The target was a peptidase A2 domain-containing protein from Coxiella burnetii, possibly a single domain of it, and the binder was a 94-residue minibinder.

Target sequence: MIKIDYGFFLEKQRYQNIPLTRLSSGHFILPVQINQAAPVYFLFDTGTGETTLSDHYVNYLHIHPNTHYQTQAASQGTIKVADITLKTITFNPLQTFFLKPIMLHDRKVSAANIASLARILGVAGVLGLTDVEKLQTIIDIPTQSIFIR

Starting design: DEALREIERAYRELKRKIKRFMRELGLDYTKFLRNFEEFFDFFLLGFPNAESLIIYLKNKREQFKRAFGDDEDLEELLKAFDKVIKAAEKYAKQ

The site on the target comprised strand residues including Thr21, Val40 and Tyr41, a helix bearing Tyr57 and Tyr60, the stretch from Arg119 to Ala124, and a largely hydrophobic loop carrying Leu94, Phe97 and Phe98. The binder met it with helices 2 and 3 and their adjoining loops. All structures and outcomes described here were computed, not measured.

Round 1 tried Phe47Asp in the binder loop between helices 2 and 3, where the phenylalanine lay against target Arg119. The short version: likely worse binding. The mutant could not be placed on the target reliably, so no contacts were available to explain the result. The starting design was retained.

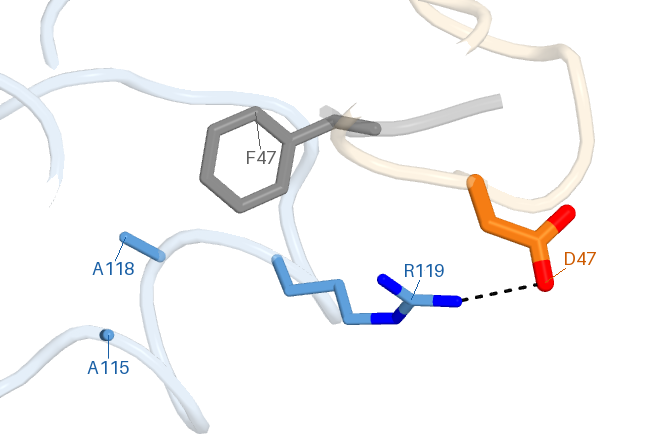
Phe47Asp, with the old side chain in gray, the new one in orange, and target Ala115, Ala118 and Arg119 in blue. Only one of the repeated predictions is pictured each time, with dashes for its possible hydrogen bonds; the discussion ignores those that don't recur across predictions.

Round 2 made Arg66Lys in helix 3, where the arginine rested on target Leu94. Relative to the starting design, the mutation seemed to leave predicted complex formation unaffected. The lysine only grazed target Gln95, while binder Leu45 picked up target Tyr60. Exchanging one long, positive side chain for another apparently mattered little, and the mutation was dropped.

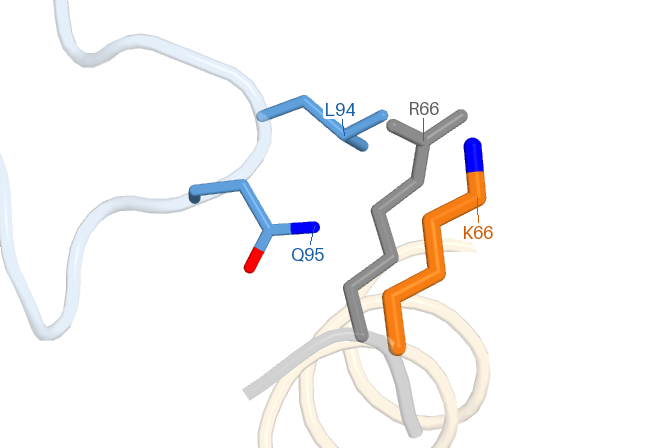
Arg66Lys with target Leu94 and Gln95.

Round 3 tested Asn59Gln in helix 3, where the asparagine scarcely reached target Tyr41 and Leu94. It was flagged as probably tighter than the best design so far. The glutamine hydrogen-bonded to target Thr21 and Tyr41 and also packed against that tyrosine. One extra methylene presumably brought the same amide within reach of both partners. Gln59 was carried forward.

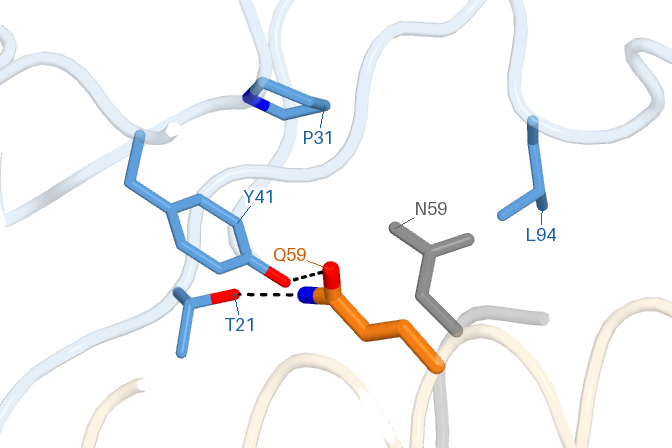
Asn59Gln with target Thr21, Pro31, Tyr41 and Leu94.

Round 4 introduced Lys60Val in helix 3, replacing a lysine that had no lasting contact with the target. Predicted binding was much higher. The valine itself only brushed target Leu94, but contacts shifted elsewhere. Binder Lys31 and Glu38 gained hydrogen bonds to target Gln36 and Tyr60, respectively, and binder Phe39 moved from target Val40 to Pro39. Binder Phe32 left target Phe97, and binder Phe47 left target Arg119. Direct contact did not explain so large a gain; a compact, uncharged residue may have let the helices settle differently. Val60 was kept.

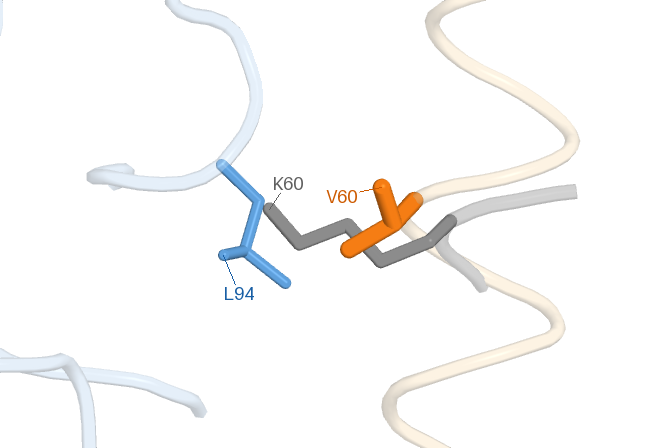
Lys60Val with target Leu94.

Round 5 repeated Arg66Lys, with the arginine now lying against target Phe98. In short, there was likely no change in binding. Lysine made the same contact, suggesting that either aliphatic stem could serve against the ring. Arg66 stayed.

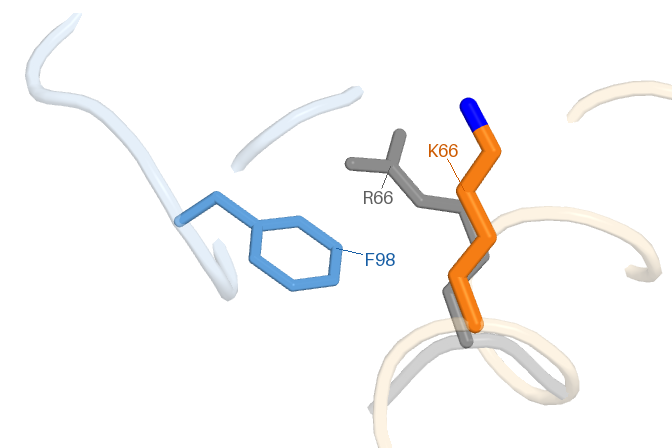
Arg66Lys with target Phe98.

Round 6 made Phe42Tyr in helix 2, where the ring sat among target Ala38, Val40, Tyr57 and Tyr60. Against the best design so far, modelled complex formation seemed unaffected. Tyrosine kept these contacts except for Ala38, and binder Ser52 came off target Tyr41. The shared aromatic ring probably did the work, with little added by the hydroxyl. The mutation was not adopted.

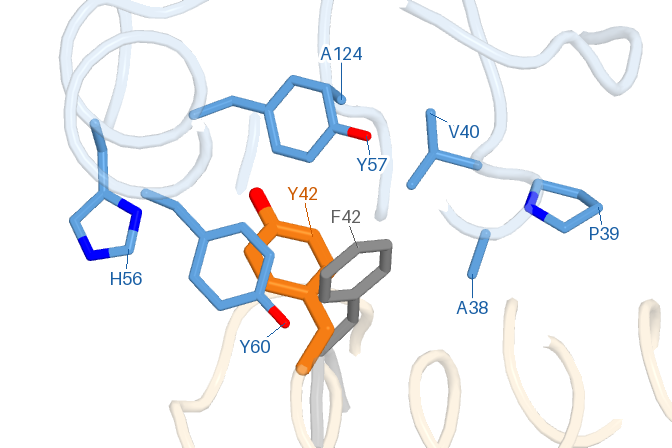
Phe42Tyr with target residues including Ala38, Val40, Tyr57 and Tyr60.

Round 7 tried Leu45Asp in helix 2, where the leucine leaned on target Tyr60. This was flagged as probably looser than the best design so far. The aspartate stayed against Tyr60 and hydrogen-bonded to target His56, while binder Phe42 traded target Ala38 for Ala124. However, the hydrogen bonds from binder Lys31 and Glu38 to target Gln36 and Tyr60 disappeared. Those losses may have outweighed the new bond, and the mutation was set aside.

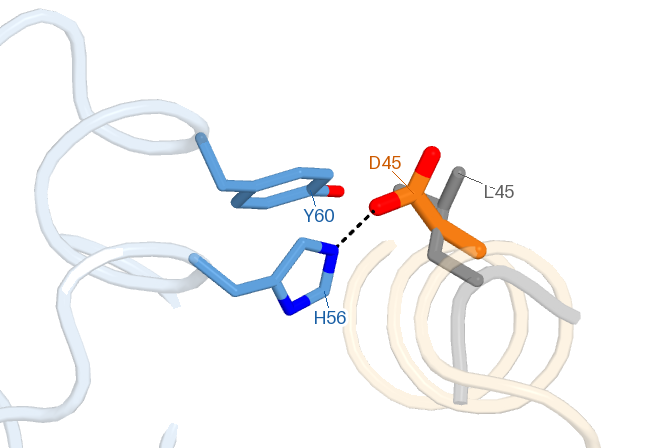
Leu45Asp with target His56 and Tyr60.

Round 8 reversed a charge in helix 2 with Glu38Arg. The glutamate had packed against target Ala38 and hydrogen-bonded to its backbone and to target Tyr60. For this mutation, computed binding was lower. Arginine kept the packing but neither hydrogen bond, plausibly because its guanidinium could not act as an acceptor in place of the carboxylate. Binder Lys31 also lost target Gln36, and binder Ser52 lost target Tyr41. The mutation was discarded.

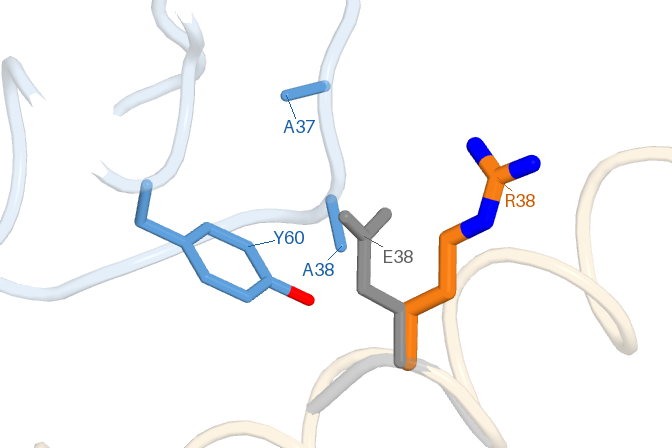
Glu38Arg with target Ala37, Ala38 and Tyr60.

Round 9 combined Glu38Gly/Leu45Asp/Phe47Gly/Pro48Ser in helix 2 and the following loop. Beforehand, Glu38 bonded to target Ala38 and Tyr60, Leu45 rested on target Tyr60, and Pro48 grazed target Gly122. Phe47 lay against target His56, Tyr57 and Tyr60 and shared a backbone-to-backbone hydrogen bond with target Val123. Relative to the best design so far, the set was predicted to favor complex formation.

Asp45 again bonded to target His56 and packed against Tyr60, while both glycines and the serine made only glancing contact. Binder Phe42 gained target Ala124, binder Asn35 and Phe42 left target Ala38, and binder Lys31 lost its bond to target Gln36. With so much removed, the contacts did not readily explain the gain. Perhaps a less bulky, more flexible loop accommodated the aspartate that had scored poorly alone, but no single mutation could be credited. All four were carried forward.

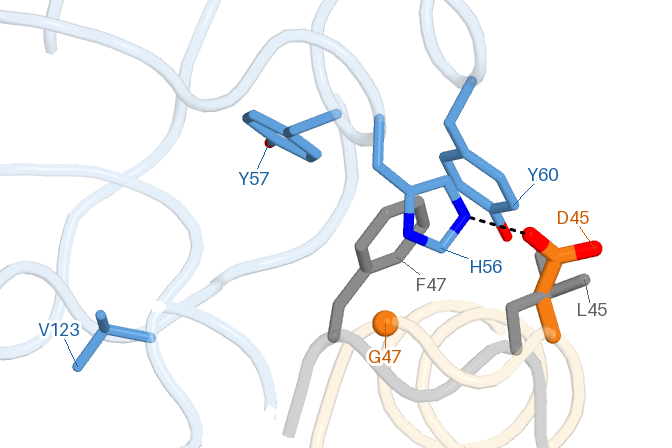
Phe47Gly and Leu45Asp with target His56, Tyr57, Tyr60 and Val123.

Round 10 tested Phe39Ile/Gln63Glu/Phe64Met/Ala67Leu. Phe39, in helix 2, had packed against target Tyr41. The other three, in helix 3, all met target Phe97, with Gln63 also reaching target Leu94 and Gln95, and Ala67 target Phe98. The short version: likely much worse binding. Ile39 touched target Pro39 instead, Glu63 only skimmed the target loop, and Met64 had no persistent contact, although Leu67 kept both phenylalanines. Binder Ser48 gained target Gly122, but binder Phe68 lost target Phe97. Stripping packing from both Tyr41 and Phe97 of the target was the likely cost, and the set was rejected.

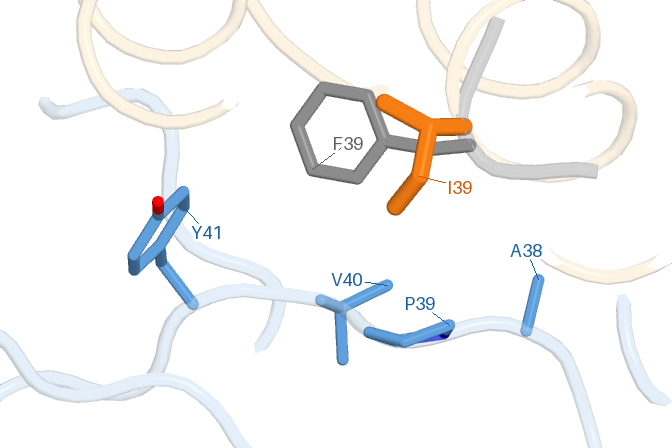
Phe39Ile with target Ala38, Pro39, Val40 and Tyr41.

Round 11 returned to Phe42Tyr, with the phenylalanine now among target Val40, Tyr57, Tyr60 and Ala124. Predicted complex formation seemed unchanged from the best design so far. Tyrosine exchanged target Ala124 for His56, and binder Asn49 slipped off target Gly122. Either ring again appeared to fit this patch, and Phe42 remained.

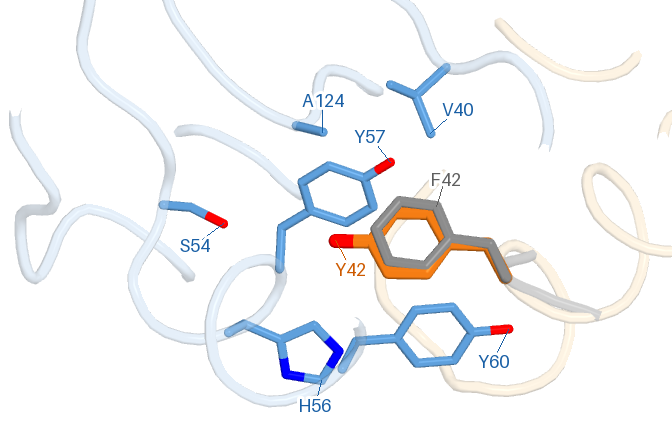
Phe42Tyr with target residues including Val40, His56, Tyr57, Tyr60 and Ala124.

Round 12 applied Arg66Lys to the updated design, in which the arginine still lay on target Phe98. Binding was flagged as probably indistinguishable from the best design so far. Lysine preserved that contact, so the guanidinium group appeared dispensable. The mutation was not kept.

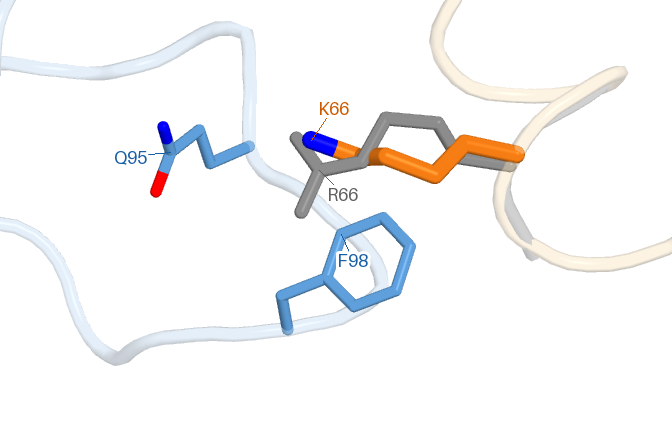
Arg66Lys with target Gln95 and Phe98.

Round 13 made Asp41Ser/Asn49Val/Ser52Arg/Phe64Tyr. Asp41, in helix 2, had only brushed target Tyr60. Asn49, in the loop, hydrogen-bonded to the backbone of target Arg119 and Ile120 and touched Gly122. In helix 3, Ser52 bonded to the backbone of target Gly122, and Phe64 rested on target Phe97. For this set, predicted binding was much lower.

Ser41 and Tyr64 kept their predecessors' contacts, but valine had no polar side chain to replace the asparagine's bonds. Arg52 spread over target Leu23, Ile29, Tyr41 and Gly122 and bonded to the backbone of Leu121, while binder Glu51 lost its packing against target Leu23 and its bonds to Ser24. Binder Tyr56 and Val60 gained target Pro39 and Leu94, respectively. The added packing apparently could not make up for the disrupted hydrogen bonds, and the set was dropped.

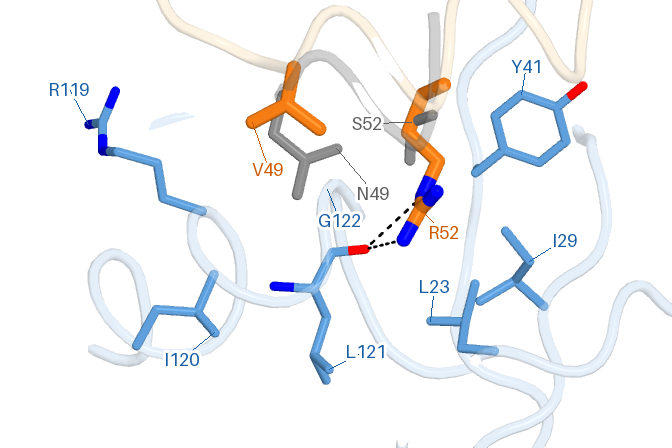
Ser52Arg and Asn49Val with target Leu23, Ile29, Tyr41 and Arg119 through Gly122.

Round 14 tried the reversion Gly38Glu, where the glycine made only faint contact with target Ala38 and Tyr60. In brief, binding was likely unchanged. The glutamate and binder Asn35 both packed against target Ala38, and binder Ser48 met target Gly122. The glutamate's earlier hydrogen bonds did not return, which may be why it offered no advantage. Gly38 stayed.

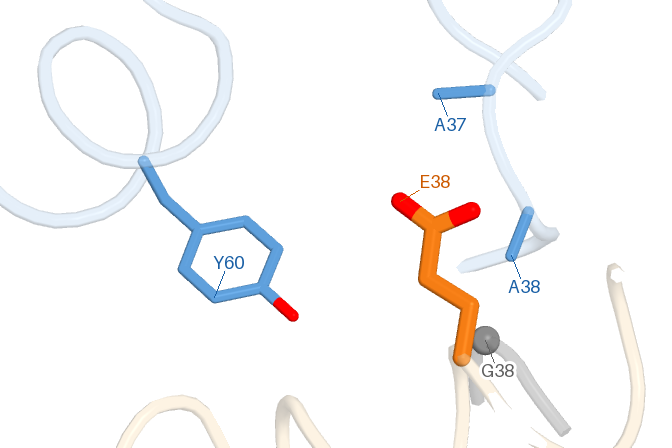
Gly38Glu with target Ala37, Ala38 and Tyr60.

Round 15 tested Arg66Tyr, replacing the arginine that lay against target Phe98. Relative to the best design so far, it seemed to leave computed complex formation unaffected. Tyrosine met the same ring, suggesting that this contact neither needed a positive charge nor profited from an aromatic partner. Arginine was retained.

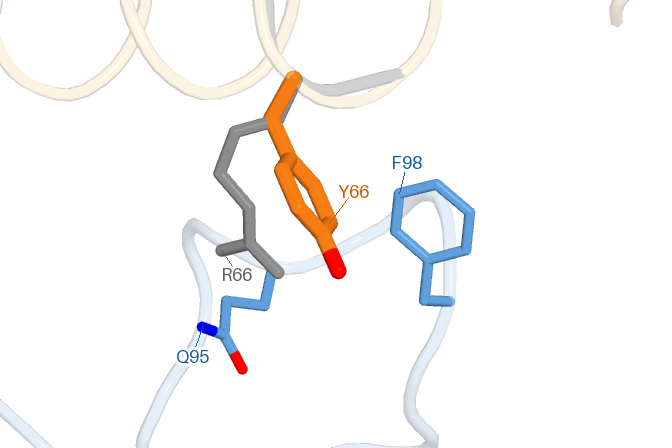
Arg66Tyr with target Gln95 and Phe98.

Round 16 combined Leu27Arg/Lys31Val/Tyr56Ala/Gln59Arg. Leu27, in a loop, and Lys31, in helix 2, had grazed target Phe97 and Gln36, respectively. In helix 3, Tyr56 packed against target Tyr41 and Leu94 and hydrogen-bonded to Tyr41 through its own backbone, while Gln59 bonded to target Thr21 and Tyr41. The set was flagged as probably far looser than the best design so far.

Arg27 and Val31 made no stable contact, Ala56 kept only its packing against target Tyr41, and Arg59 lay on target Pro31 and Leu94 without hydrogen bonds. Binder Phe32, Phe39 and Ser52 gained packing, but binder Gln63 and Ala67 left target Phe97, and binder Asn49 left target Gly122. Losing the bonds around target Tyr41 was a plausible cause, though the mutations could not be separated. None was kept.

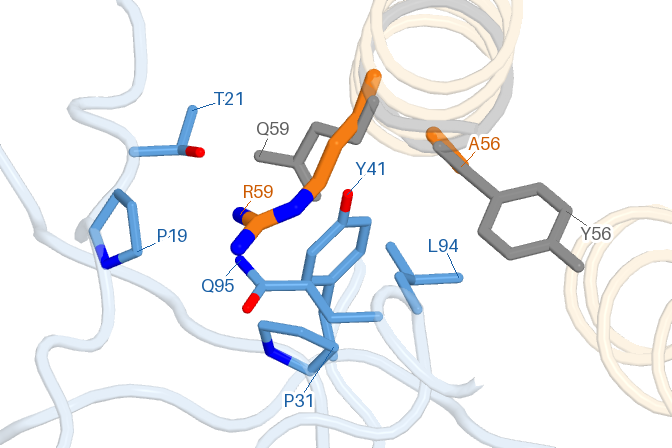
Gln59Arg and Tyr56Ala with target residues including Thr21, Pro31, Tyr41 and Leu94.

Round 17 introduced Phe42Leu/Asp45Trp/Asn49Gln/Arg66Leu. Phe42 had sat among target Val40, Tyr57, Tyr60 and Ala124, and Arg66 on target Phe98. Asp45 had bonded to target His56, and Asn49 to the backbone of target Arg119 and Ile120. For this combination, expected binding was far lower. The binder adopted a different pose, with Leu42 against target Pro31, Pro39, Val40 and Tyr41 and the other three new residues lacking any consistent contact. Changing an aromatic anchor and two hydrogen-bonding residues together probably left too little to hold the original placement. The set was discarded.

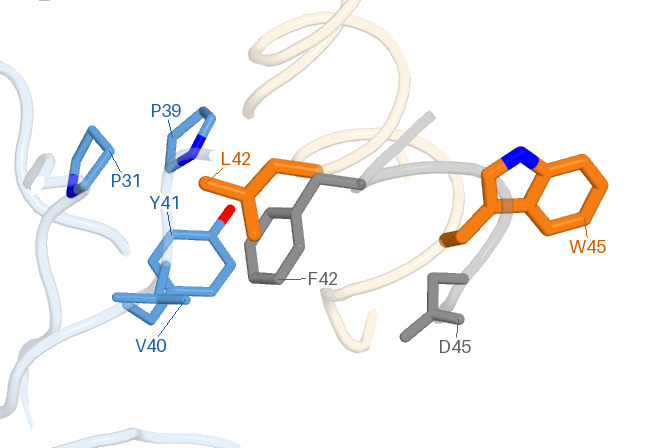
Phe42Leu and Asp45Trp, with the old binder laid onto the new pose, and target Pro31, Pro39, Val40 and Tyr41.

Round 18 made Asp45Gly, removing the side chain that bonded to target His56 and leaned on Tyr60. The short version: likely no change in binding. Glycine barely reached target His56, which implied that the aspartate's hydrogen bond was worth little overall and was unlikely to explain round 9 by itself. Asp45 was left in place.

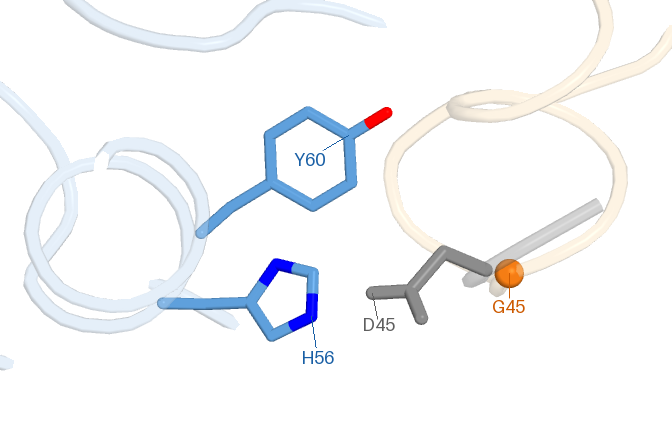
Asp45Gly with target His56 and Tyr60.

The best design overall was the one from round 9, carrying Glu38Gly/Leu45Asp/Phe47Gly/Pro48Ser/Asn59Gln/Lys60Val. It was predicted to bind far better than the starting design, and its interface was modelled with confidence.

Final design: DEALREIERAYRELKRKIKRFMRELGLDYTKFLRNFEGFFDFFLDGGSNAESLIIYLKQVREQFKRAFGDDEDLEELLKAFDKVIKAAEKYAKQ

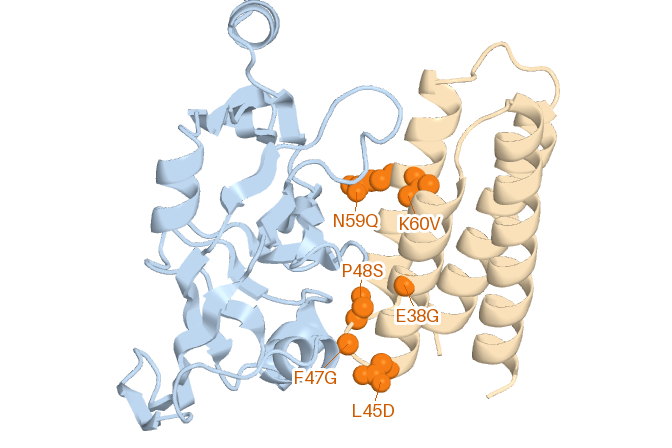
The final complex, with the target in pale blue, the binder in pale orange, and side chains that differ from the start as orange spheres.

The predictions favored a binder that surrounded target Tyr41 with Phe39, Ile55 and Tyr56, and whose glutamine at 59 was long enough to hydrogen-bond to target Thr21 and Tyr41. They favored valine over lysine at binder position 60, apparently for indirect reasons, and accepted either phenylalanine or tyrosine at 42 against target Val40, Tyr57 and Tyr60. Binder Gln63, Phe64, Ala67 and Phe68 covered target Phe97, while the binder's polar Asn49, Glu51 and Ser52 bonded to the target backbone. Small residues at binder positions 38, 47 and 48 were favored as a group with Asp45. In that setting, position 38 also tolerated glutamate, 45 glycine, and 66 lysine or tyrosine. The changes to avoid, judging mostly from combined mutations, were those that uncovered target Phe97, removed the aromatic ring at binder position 42, or traded the hydrogen bonds of binder positions 49, 51 and 59 for packing elsewhere.